# An antibody Fv against a colicin E3-like ribonuclease domain

The target comes from a colicin E3-like ribonuclease domain-containing protein of bdelloid rotifers. The site spans strand and loop residues, a short stretch of helix and several basic side chains.

Target sequence: MQPSESAVWTKLKPWRGAVKRDDAGDLYQWDYTHGDIEVYNSRGEHKGCIDPTTGAKTKPPVKGRKITV

Starting Fv: VH: QVHLQQSGAELLRPGTSVKMSCKASGYTFTKYDIGWTKQRPGHGLEWIGDIYLSDGFTNYNEKFKGKATLTADKSSSTAYMQFSSLTSEDSAIYYCARRGKVNDDVLVYDYWGQGTSVTVSS VL: DIILTQDELSNPVTSGESVSISCRSSKSLLDNSGNTYLNWFLQRPGQSPQLLIYLLSNRYSGVSDRFSGSGSGTDFTLEISRVKAEDVGVYYCQQDLDFPFTFGGGTKLEIK

Modelled complex:
């Protein structure tokens, strides 16, 4: 699935580079390797992954995984 | 059509504060970020920060945290930047710019205000 | 912070010639999406910056096809063909891959 085909992804707001955000301040990054969406809280701490078709959680948080905020 | 009108030039003393404005027209104000940039004469451009106008979310360059405060008034379609504790290093031209949407995934600084000149002198 | 470095042009350019303006990044601006987050702006004397090129090579609406952007993940070029008087000013590269967003130091274009 390409990012443009995912309503879960296309509804998000661009933020920086390839990272998007929602109204609650959560941050989203498309995972081209696994075909799901990485989710981070507003502090850049990993919250797990979601399915790009349904938005359902697919993976738990990975300790210490972060993005720059 | 899209237009950003900035407030007029400021002549200020060290240790004071300034609040400058950026009035937007020609688009839906709350759908886009407004970013602020500093330019000193003979120097390049420095990004200060962005404010997302639907929810007030802000991102600051760490260099300007505690110095700059970005706010907005949705009813007047106006973004504001306040600088505190002014020094001569704050003498510069300050620009606001809209982060416009070129596709669903990408924003760019597509429209810029005319700039506000700030001079801090003893 | 991502540092963008721009070289000076050694001489004023003759009207009608082509010129290349370089920009180098301390970190790759190409990410896994396939996009390269490098933009170019022109600031004419006494004016605010204006967007020319976004995402490495895309001309912004209304920008002349005399402007062309290219590069790798860290080395970038803005080409200006058939240079005109209206092209005089300072050219800035800028990255929006990561915070803080940063600009290059600028490259001044003058016509002799």
């Amino acid at each position: 699935m390409q990012p443009s085909e995912s309503a879960v992804w296309t509804k998000l707001k661009p933020w920086r580079g390839a990272v998007k955000r929602d109204d609650a301040g959560d941050l989203y990054q498309w995972d081209y390797t696994h075909g799901d969406i990485e989710v981070y809280n507003s502090r850049g701490e990993h919250k797990g992954c979601i399915d790009p078709t349904t938005g359902a959680k697919t993976k738990p948080p990975v300790k210490g995984r972060k993005i720059t905020v | 059509q899209v237009h950003l009108q900035q407030s007029g030039a400021e002549l200020l003393r060290p240790g004071t504060s300034v609040k400058m404005s950026c009035k937007a027209s020609g688009y839906t104000f709350t759908k886009y970020d407004i970013g602020w940039t500093k330019q000193r004469p003979g120097h390049g451009l420095e990004w200060i920060g962005d404010i997302y106008l639907s929810d007030g979310f802000t991102n600051y360059n760490e260099k300007f945290k505690g110095k700059a405060t970005l706010t907005a008034d949705k009813s007047s379609s106006t973004a504001y930047m306040q600088f505190s504790s002014l020094t001569s290093e704050d003498s510069a031209i300050y620009y606001c710019a809209r982060r416009g949407k070129v596709n669903d995934d990408v924003l760019v600084y597509d429209y810029w205000g005319q700039g506000t000149s700030v001079t801090v002198s003893s | 912070d991502i540092i963008l470095t721009q070289d000076e042009l050694s001489n004023p350019v003759t009207s009608g010639e082509s010129v290349s303006i370089s920009c180098r990044s301390s970190k790759s601006l190409l990410d896994n999406s396939g996009n390269t987050y490098l933009n170019w702006f022109l600031q004419r004397p006494g004016q605010s910056p204006q967007l020319l090129i976004y995402l490495l090579s895309n001309r912004y609406s209304g920008v002349s096809d005399r402007f062309s952007g290219s590069g790798s993940g860290t080395d970038f070029t803005l080409e200006i063909s058939r240079v005109k008087a209206e092209d005089v000013g300072v050219y800035y590269c800028q990255q929006d891959l990561d915070f803080p967003f940063t600009f290059g130091g600028g490259t001044k274009l003058e016509i002799k």

Heavy- and light-chain residues carry the prefixes H: and L:, and target residues carry none. Numbering is sequential along each chain. All structures and binding effects described here are computed, not measured. Each design is compared with the current lead, initially the starting Fv.

## L:Y37F and L:F99M

L:Y37 in CDR-L1 rests against G17 and A18 and hydrogen-bonds to the A18 backbone, while L:F99 in CDR-L3 lies against W15 and R16. Replacing them with phenylalanine and methionine is predicted to destabilize the complex severely. No reliable binding mode emerges. The lost hydroxyl, the lost aromatic ring or both could be responsible.

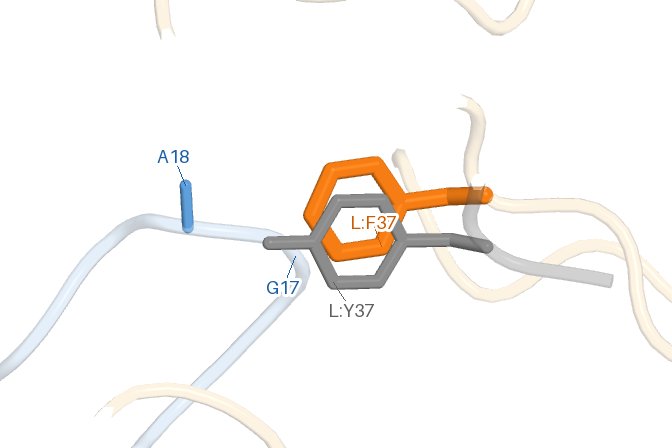
L:Y37F beside G17 and A18, with the old side chain gray, the new one orange and target residues blue. Here and below, any dashes link polar atoms that lie close in one sampled model; a bond that most other predictions lack is treated as absent in the text.

## H:Y52L and H:R99Y

H:Y52 in CDR-H2 contacts R21, and H:R99 in CDR-H3 hydrogen-bonds to the W15 backbone. With leucine and tyrosine in their places, the design ranks far worse and cannot be placed confidently on the target. Losing the arginine's hydrogen bond may matter, but the two effects cannot be separated.

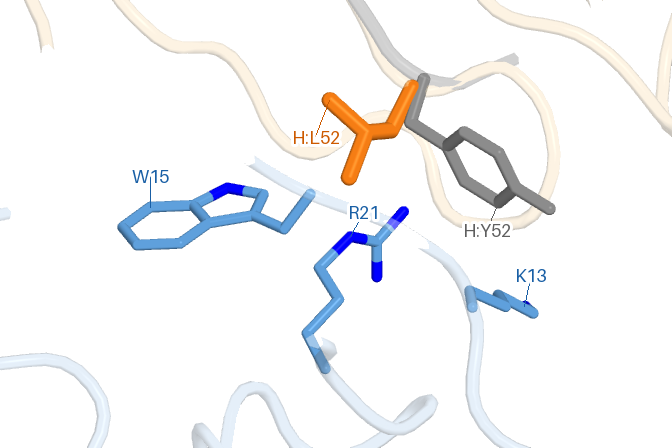
H:Y52L near K13, W15 and R21, overlaid on the earlier design's pose.

## H:D105L

H:D105 in CDR-H3 lies against K20 and forms a salt bridge with it. The predicted effect of leucine here is negative. It only grazes G17, and the backbone hydrogen bond from H:D104 to K20 also disappears. The charge pair probably helps hold this loop against the target.

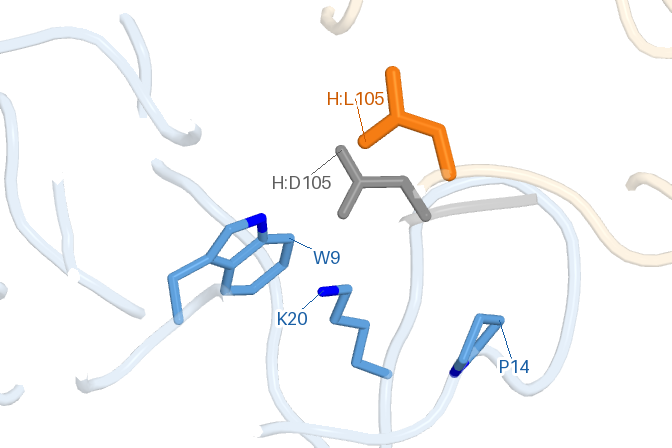
H:D105L with W9, P14 and K20.

## L:N32A

L:N32 in CDR-L1 makes marginal contact with Y32. Shortening it to alanine leaves the ranking essentially unchanged, and the starting Fv remains the current lead. Alanine makes the same faint contact, suggesting that the amide contributes little.

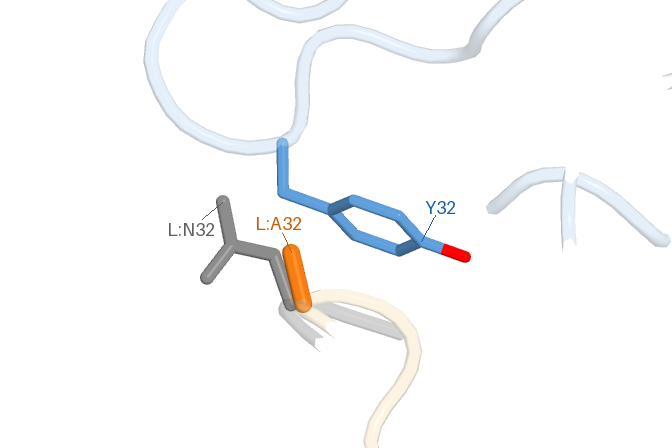
L:N32A beside the target's Y32.

## H:V106Y and H:L107A

In CDR-H3, H:V106 brushes P14 and H:L107 sits against it. Tyrosine and alanine at these positions are computed to be favorable, and this design becomes the current lead. Both keep their predecessors' contacts, while H:D105 loses its packing on K20 but retains the salt bridge. The contacts do not explain the gain.

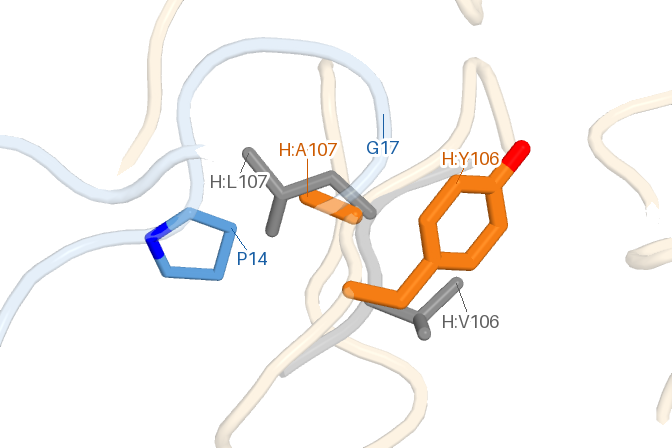
H:V106Y and H:L107A near P14 and G17.

## H:D104W and H:D105I

H:D104 hydrogen-bonds to K20 through its backbone, and H:D105 now bonds to W9 as well as pairing with K20. Substituting tryptophan and isoleucine has a strongly negative predicted effect. Tryptophan keeps the backbone bond and reaches S4, but isoleucine only skims P14 and K20. Added hydrophobic surface apparently cannot make up for the lost polar contacts.

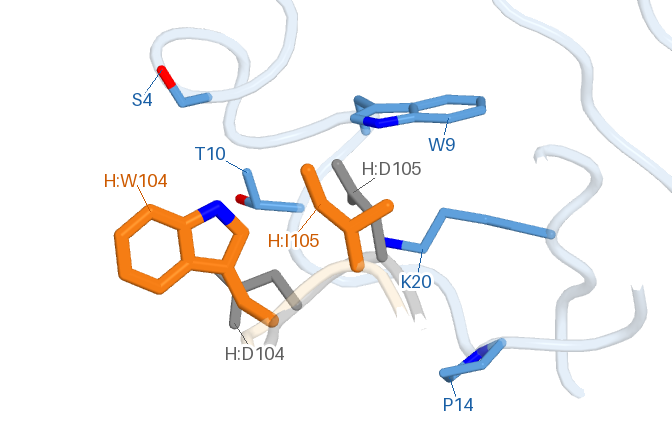
H:D104W and H:D105I among S4, W9, T10, P14 and K20.

## H:D105V and L:F101L

Valine replaces H:D105, the partner of W9 and K20, and leucine replaces L:F101, which lies against R16 from CDR-L3. The design ranks far worse and yields no dependable pose. This fits a need for aspartate at H:105, although removing the ring beside R16 may also contribute.

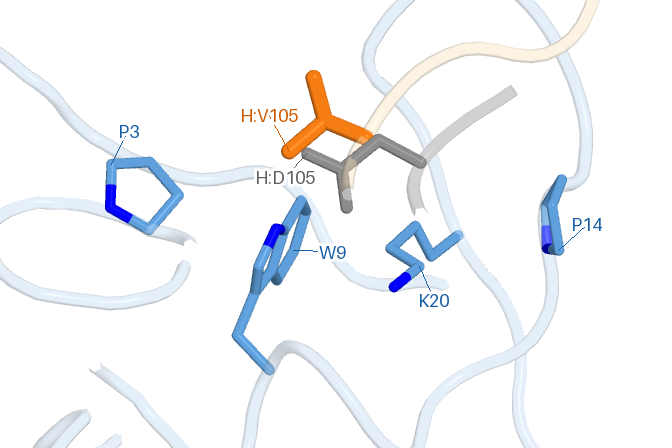
H:D105V with P3, W9, P14 and K20.

## H:Y52Q

In the current lead, H:Y52 rests against W15. Glutamine here is predicted to stabilize the complex and is carried forward. It lies along R21 and hydrogen-bonds to it. A slimmer side chain may fit this spot better than the ring, with the amide providing a partner for the arginine.

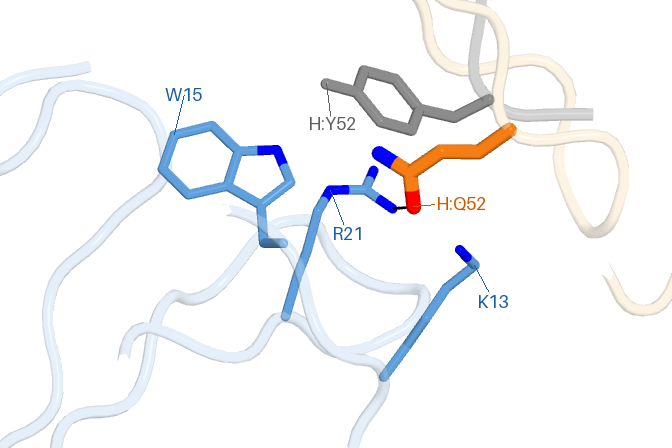
H:Y52Q beside K13, W15 and R21.

## H:Q52V and H:S54G

H:Q52 is bonded to R21, while nearby H:S54 lightly touches K13 and D23. Valine and glycine together are computed to be neutral and are not retained. Valine still contacts R21, and glycine has no consistent partner. Elsewhere, L:F99 gains V69, H:D104 leaves T10, and H:D55 no longer sits near the like-charged D23. The glutamine's hydrogen bond seems dispensable, or these shifts offset its loss.

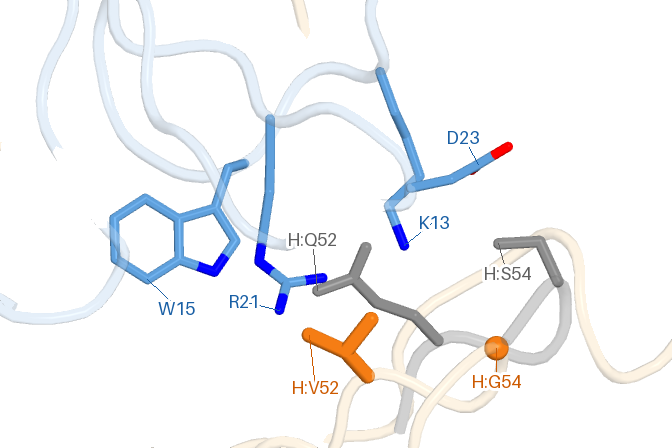
H:Q52V and H:S54G near K13, W15, R21 and D23.

## H:S54Q

Glutamine lengthens H:S54, which scarcely reaches K13 and D23. The design ranks about level with the current lead, which stays. A hydrogen bond to D23 forms, but it may be worth little more than the bonds to water that it replaces.

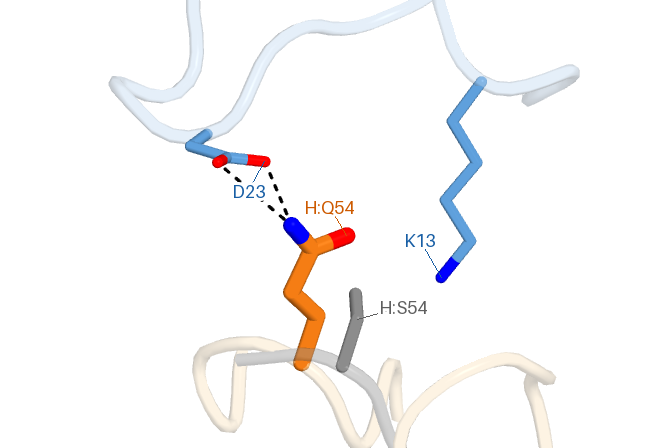
H:S54Q with K13 and D23.

## H:D55N and L:S33N

H:D55 in CDR-H2 forms a salt bridge with R21 but lies close to acidic D23, and L:S33 in CDR-L1 contacts Y32. The predicted effect of asparagine at both positions is positive, making this the current lead.

H:N55 settles against D23 and bonds to its backbone, while L:N33 keeps the Y32 contact. H:S54 also bonds to D23, H:D33 switches its salt bridge from K13 to R21, and H:F57 moves from R21 to A24. Relief of charge repulsion is a plausible reason, though neither replacement is tested alone.

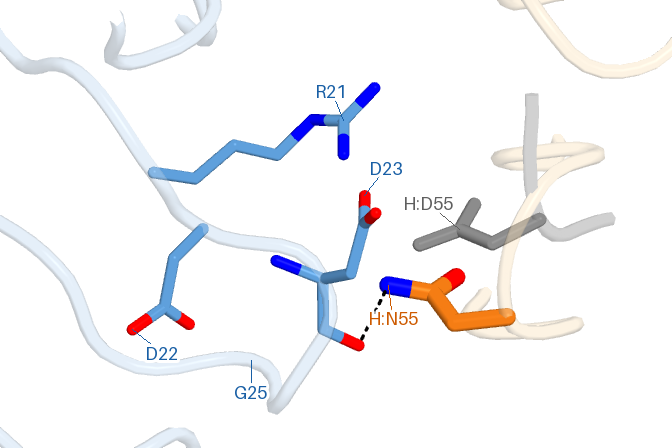
H:D55N near R21, D22, D23 and G25.

## H:N55Y and H:D104H

Tyrosine replaces H:N55, bonded to the D23 backbone, and histidine replaces H:D104, whose backbone bonds to K20. The pair is computed to be highly unfavorable. Histidine keeps that bond and contacts T10, but tyrosine touches D23 without bonding. The pose shifts, with H:S54 losing its bond to D23 and H:F57 leaving S42. Extra bulk at either position could be the cause.

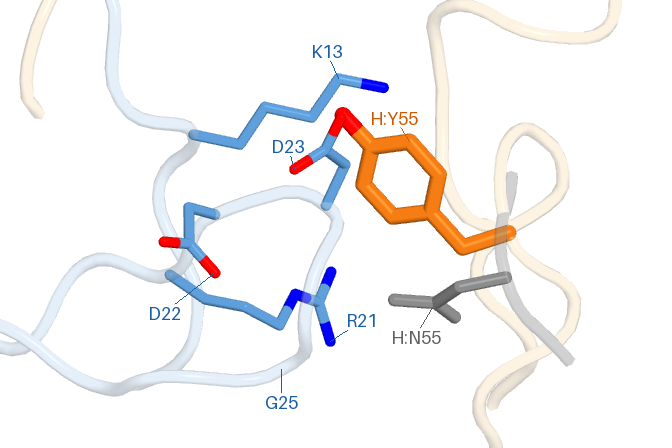
H:N55Y with K13, R21, D22, D23 and G25.

## H:Q52E

Glutamate adds a negative charge at H:Q52, the neighbor and hydrogen-bond partner of R21, with almost no change in shape. The design ranks better and becomes the current lead.

H:E52 lies against both K13 and R21, forms salt bridges with each and hydrogen-bonds to W15. H:D33 returns to K13, H:F57 regains R21, H:N55 moves its bond to the D22 backbone, and H:S54 releases D23. A carboxylate probably suits this position because it can serve two cations at once.

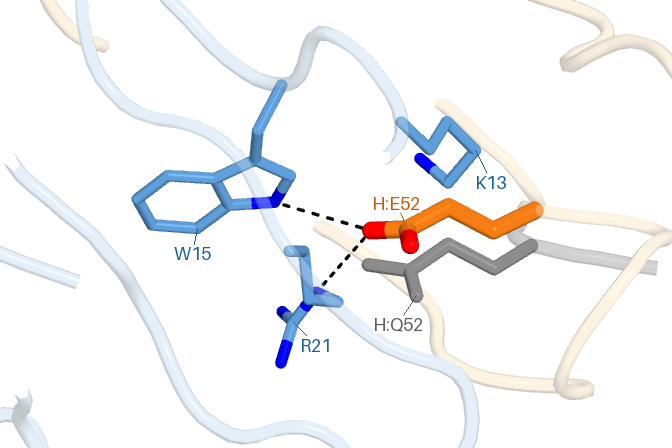
H:Q52E with K13, W15 and R21.

## L:F101D

L:F101 presents an aromatic ring to R16. Aspartate in its place is predicted to destabilize the complex. It forms a salt bridge with R16, as does H:D50, but R16 now lies near the positive H:R99. Contacts with T10, P14 and the D22 backbone are also lost. The new charge pairs apparently do not repay the missing ring and disturbed surroundings.

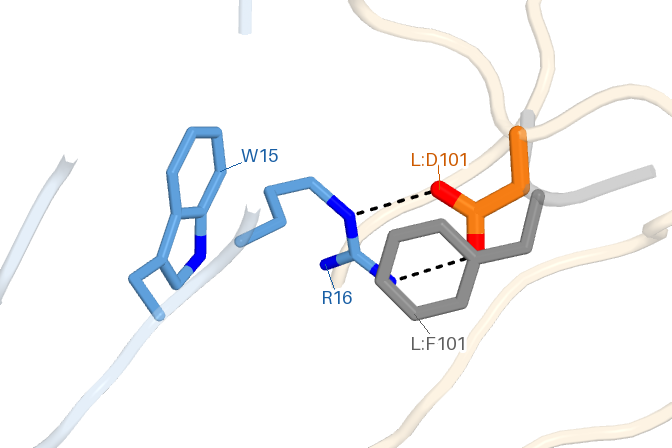
L:F101D beside W15 and R16.

## H:E52Q and H:Y106F

H:E52, which engages K13, W15 and R21, reverts to glutamine, and H:Y106, at the fringe of P14, becomes phenylalanine. The predicted effect is strongly negative. Glutamine engages only R21, H:D33 again abandons K13, and H:N55 loses its D22 and D23 contacts. The missing charge probably explains part of the drop. The tyrosine hydroxyl may matter too, although phenylalanine touches P14 just as lightly.

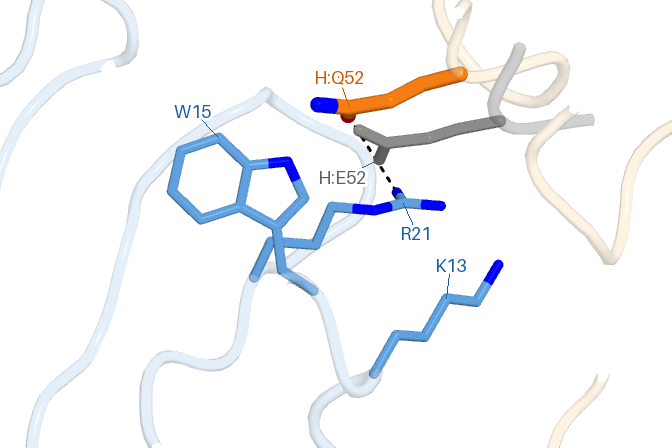
H:E52Q near K13, W15 and R21.

## H:F57I and H:Y106P

H:F57 in CDR-H2 covers R21, A24, G25 and S42, whereas H:Y106 only grazes P14. With isoleucine and proline, the design ranks far worse, and its placement is uncertain. Isoleucine may fail to cover the patch, or proline may distort CDR-H3.

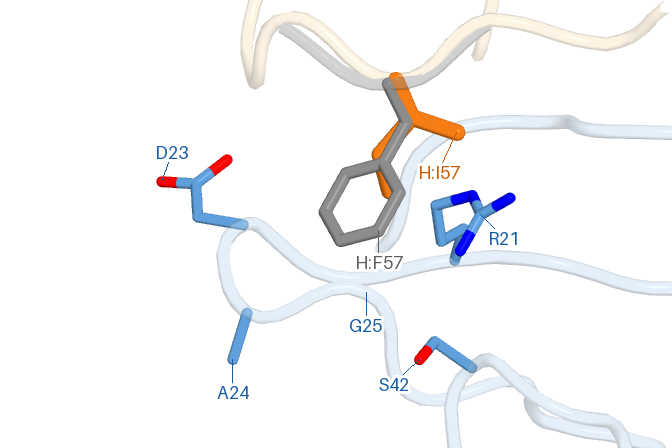
H:F57I near R21, D23, A24, G25 and S42, overlaid on the earlier design's pose.

## H:A107P

Proline replaces H:A107, which sits against P14. This is computed to be very unfavorable. The P14 contact survives and L:L97 gains a backbone bond to R16, but H:E52 loses its packing on R21 and H:N55 its hold on D22 and D23. Proline's constrained backbone may alter CDR-H3 enough to disturb the fit of CDR-H2.

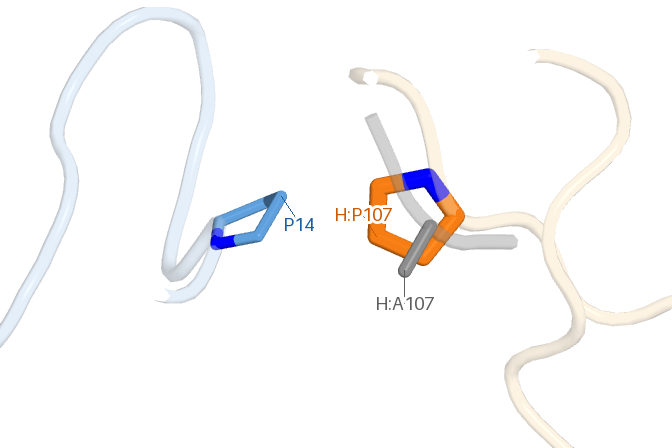
H:A107P beside P14.

## H:N55D and H:F57A

H:N55, which contacts D22 and D23, reverts to aspartate, and alanine replaces the H:F57 ring over R21, A24, G25 and S42. The design ranks worse. Aspartate regains its salt bridge with R21, but alanine hardly reaches that residue, and H:N59 loses its hydrogen bonds to W15 and R21. One charge pair seems a poor exchange for the ring and amide contacts.

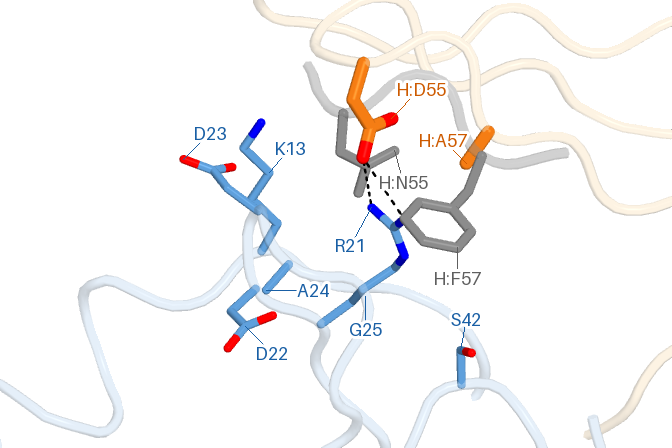
H:N55D and H:F57A with K13, R21, D22, D23, A24, G25 and S42.

## The resulting Fv

The best design is the one obtained with H:Q52E. It carries H:Y52E, H:D55N, H:V106Y, H:L107A and L:S33N, ranks far better than the starting Fv and has a confidently predicted interface.

Its sequence: VH: QVHLQQSGAELLRPGTSVKMSCKASGYTFTKYDIGWTKQRPGHGLEWIGDIELSNGFTNYNEKFKGKATLTADKSSSTAYMQFSSLTSEDSAIYYCARRGKVNDDYAVYDYWGQGTSVTVSS VL: DIILTQDELSNPVTSGESVSISCRSSKSLLDNNGNTYLNWFLQRPGQSPQLLIYLLSNRYSGVSDRFSGSGSGTDFTLEISRVKAEDVGVYYCQQDLDFPFTFGGGTKLEIK

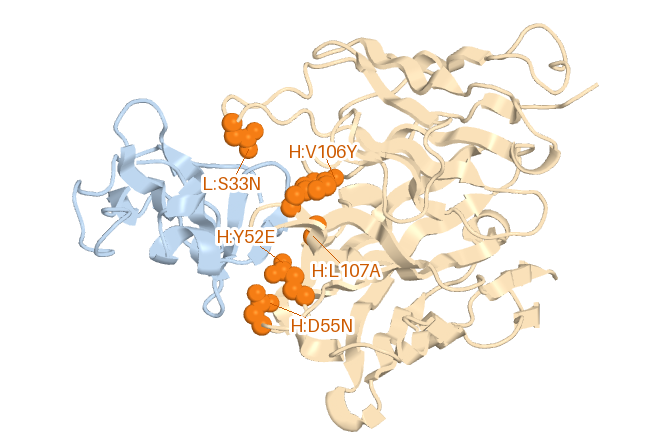
The whole complex, with the target pale blue, the Fv pale orange and side chains that differ from the start as orange spheres.

## What the target asks of a binder

The predictions favor carboxylates placed at the target's basic residues: glutamate at H:52 for K13 and R21, and aspartate at H:105 for K20. H:D33 and L:D98 add salt bridges to K13 and R16, though neither is varied. Beside the acidic D22 and D23, the favored designs carry neutral asparagine at H:55.

Phenylalanine at L:101 is preferred to aspartate against R16. Evidence from paired replacements also supports keeping aromatic rings at H:57, L:37 and L:99, arginine at H:99 for the W15 backbone, and tyrosine with alanine at H:106 and H:107 near P14. L:32 and H:54 appear tolerant.

The predictions argue against hydrophobic residues at H:105, proline at H:107 and, less certainly, bulky rings at H:55 or H:104. A new salt bridge or hydrogen bond appears to help only when the surrounding fit is preserved.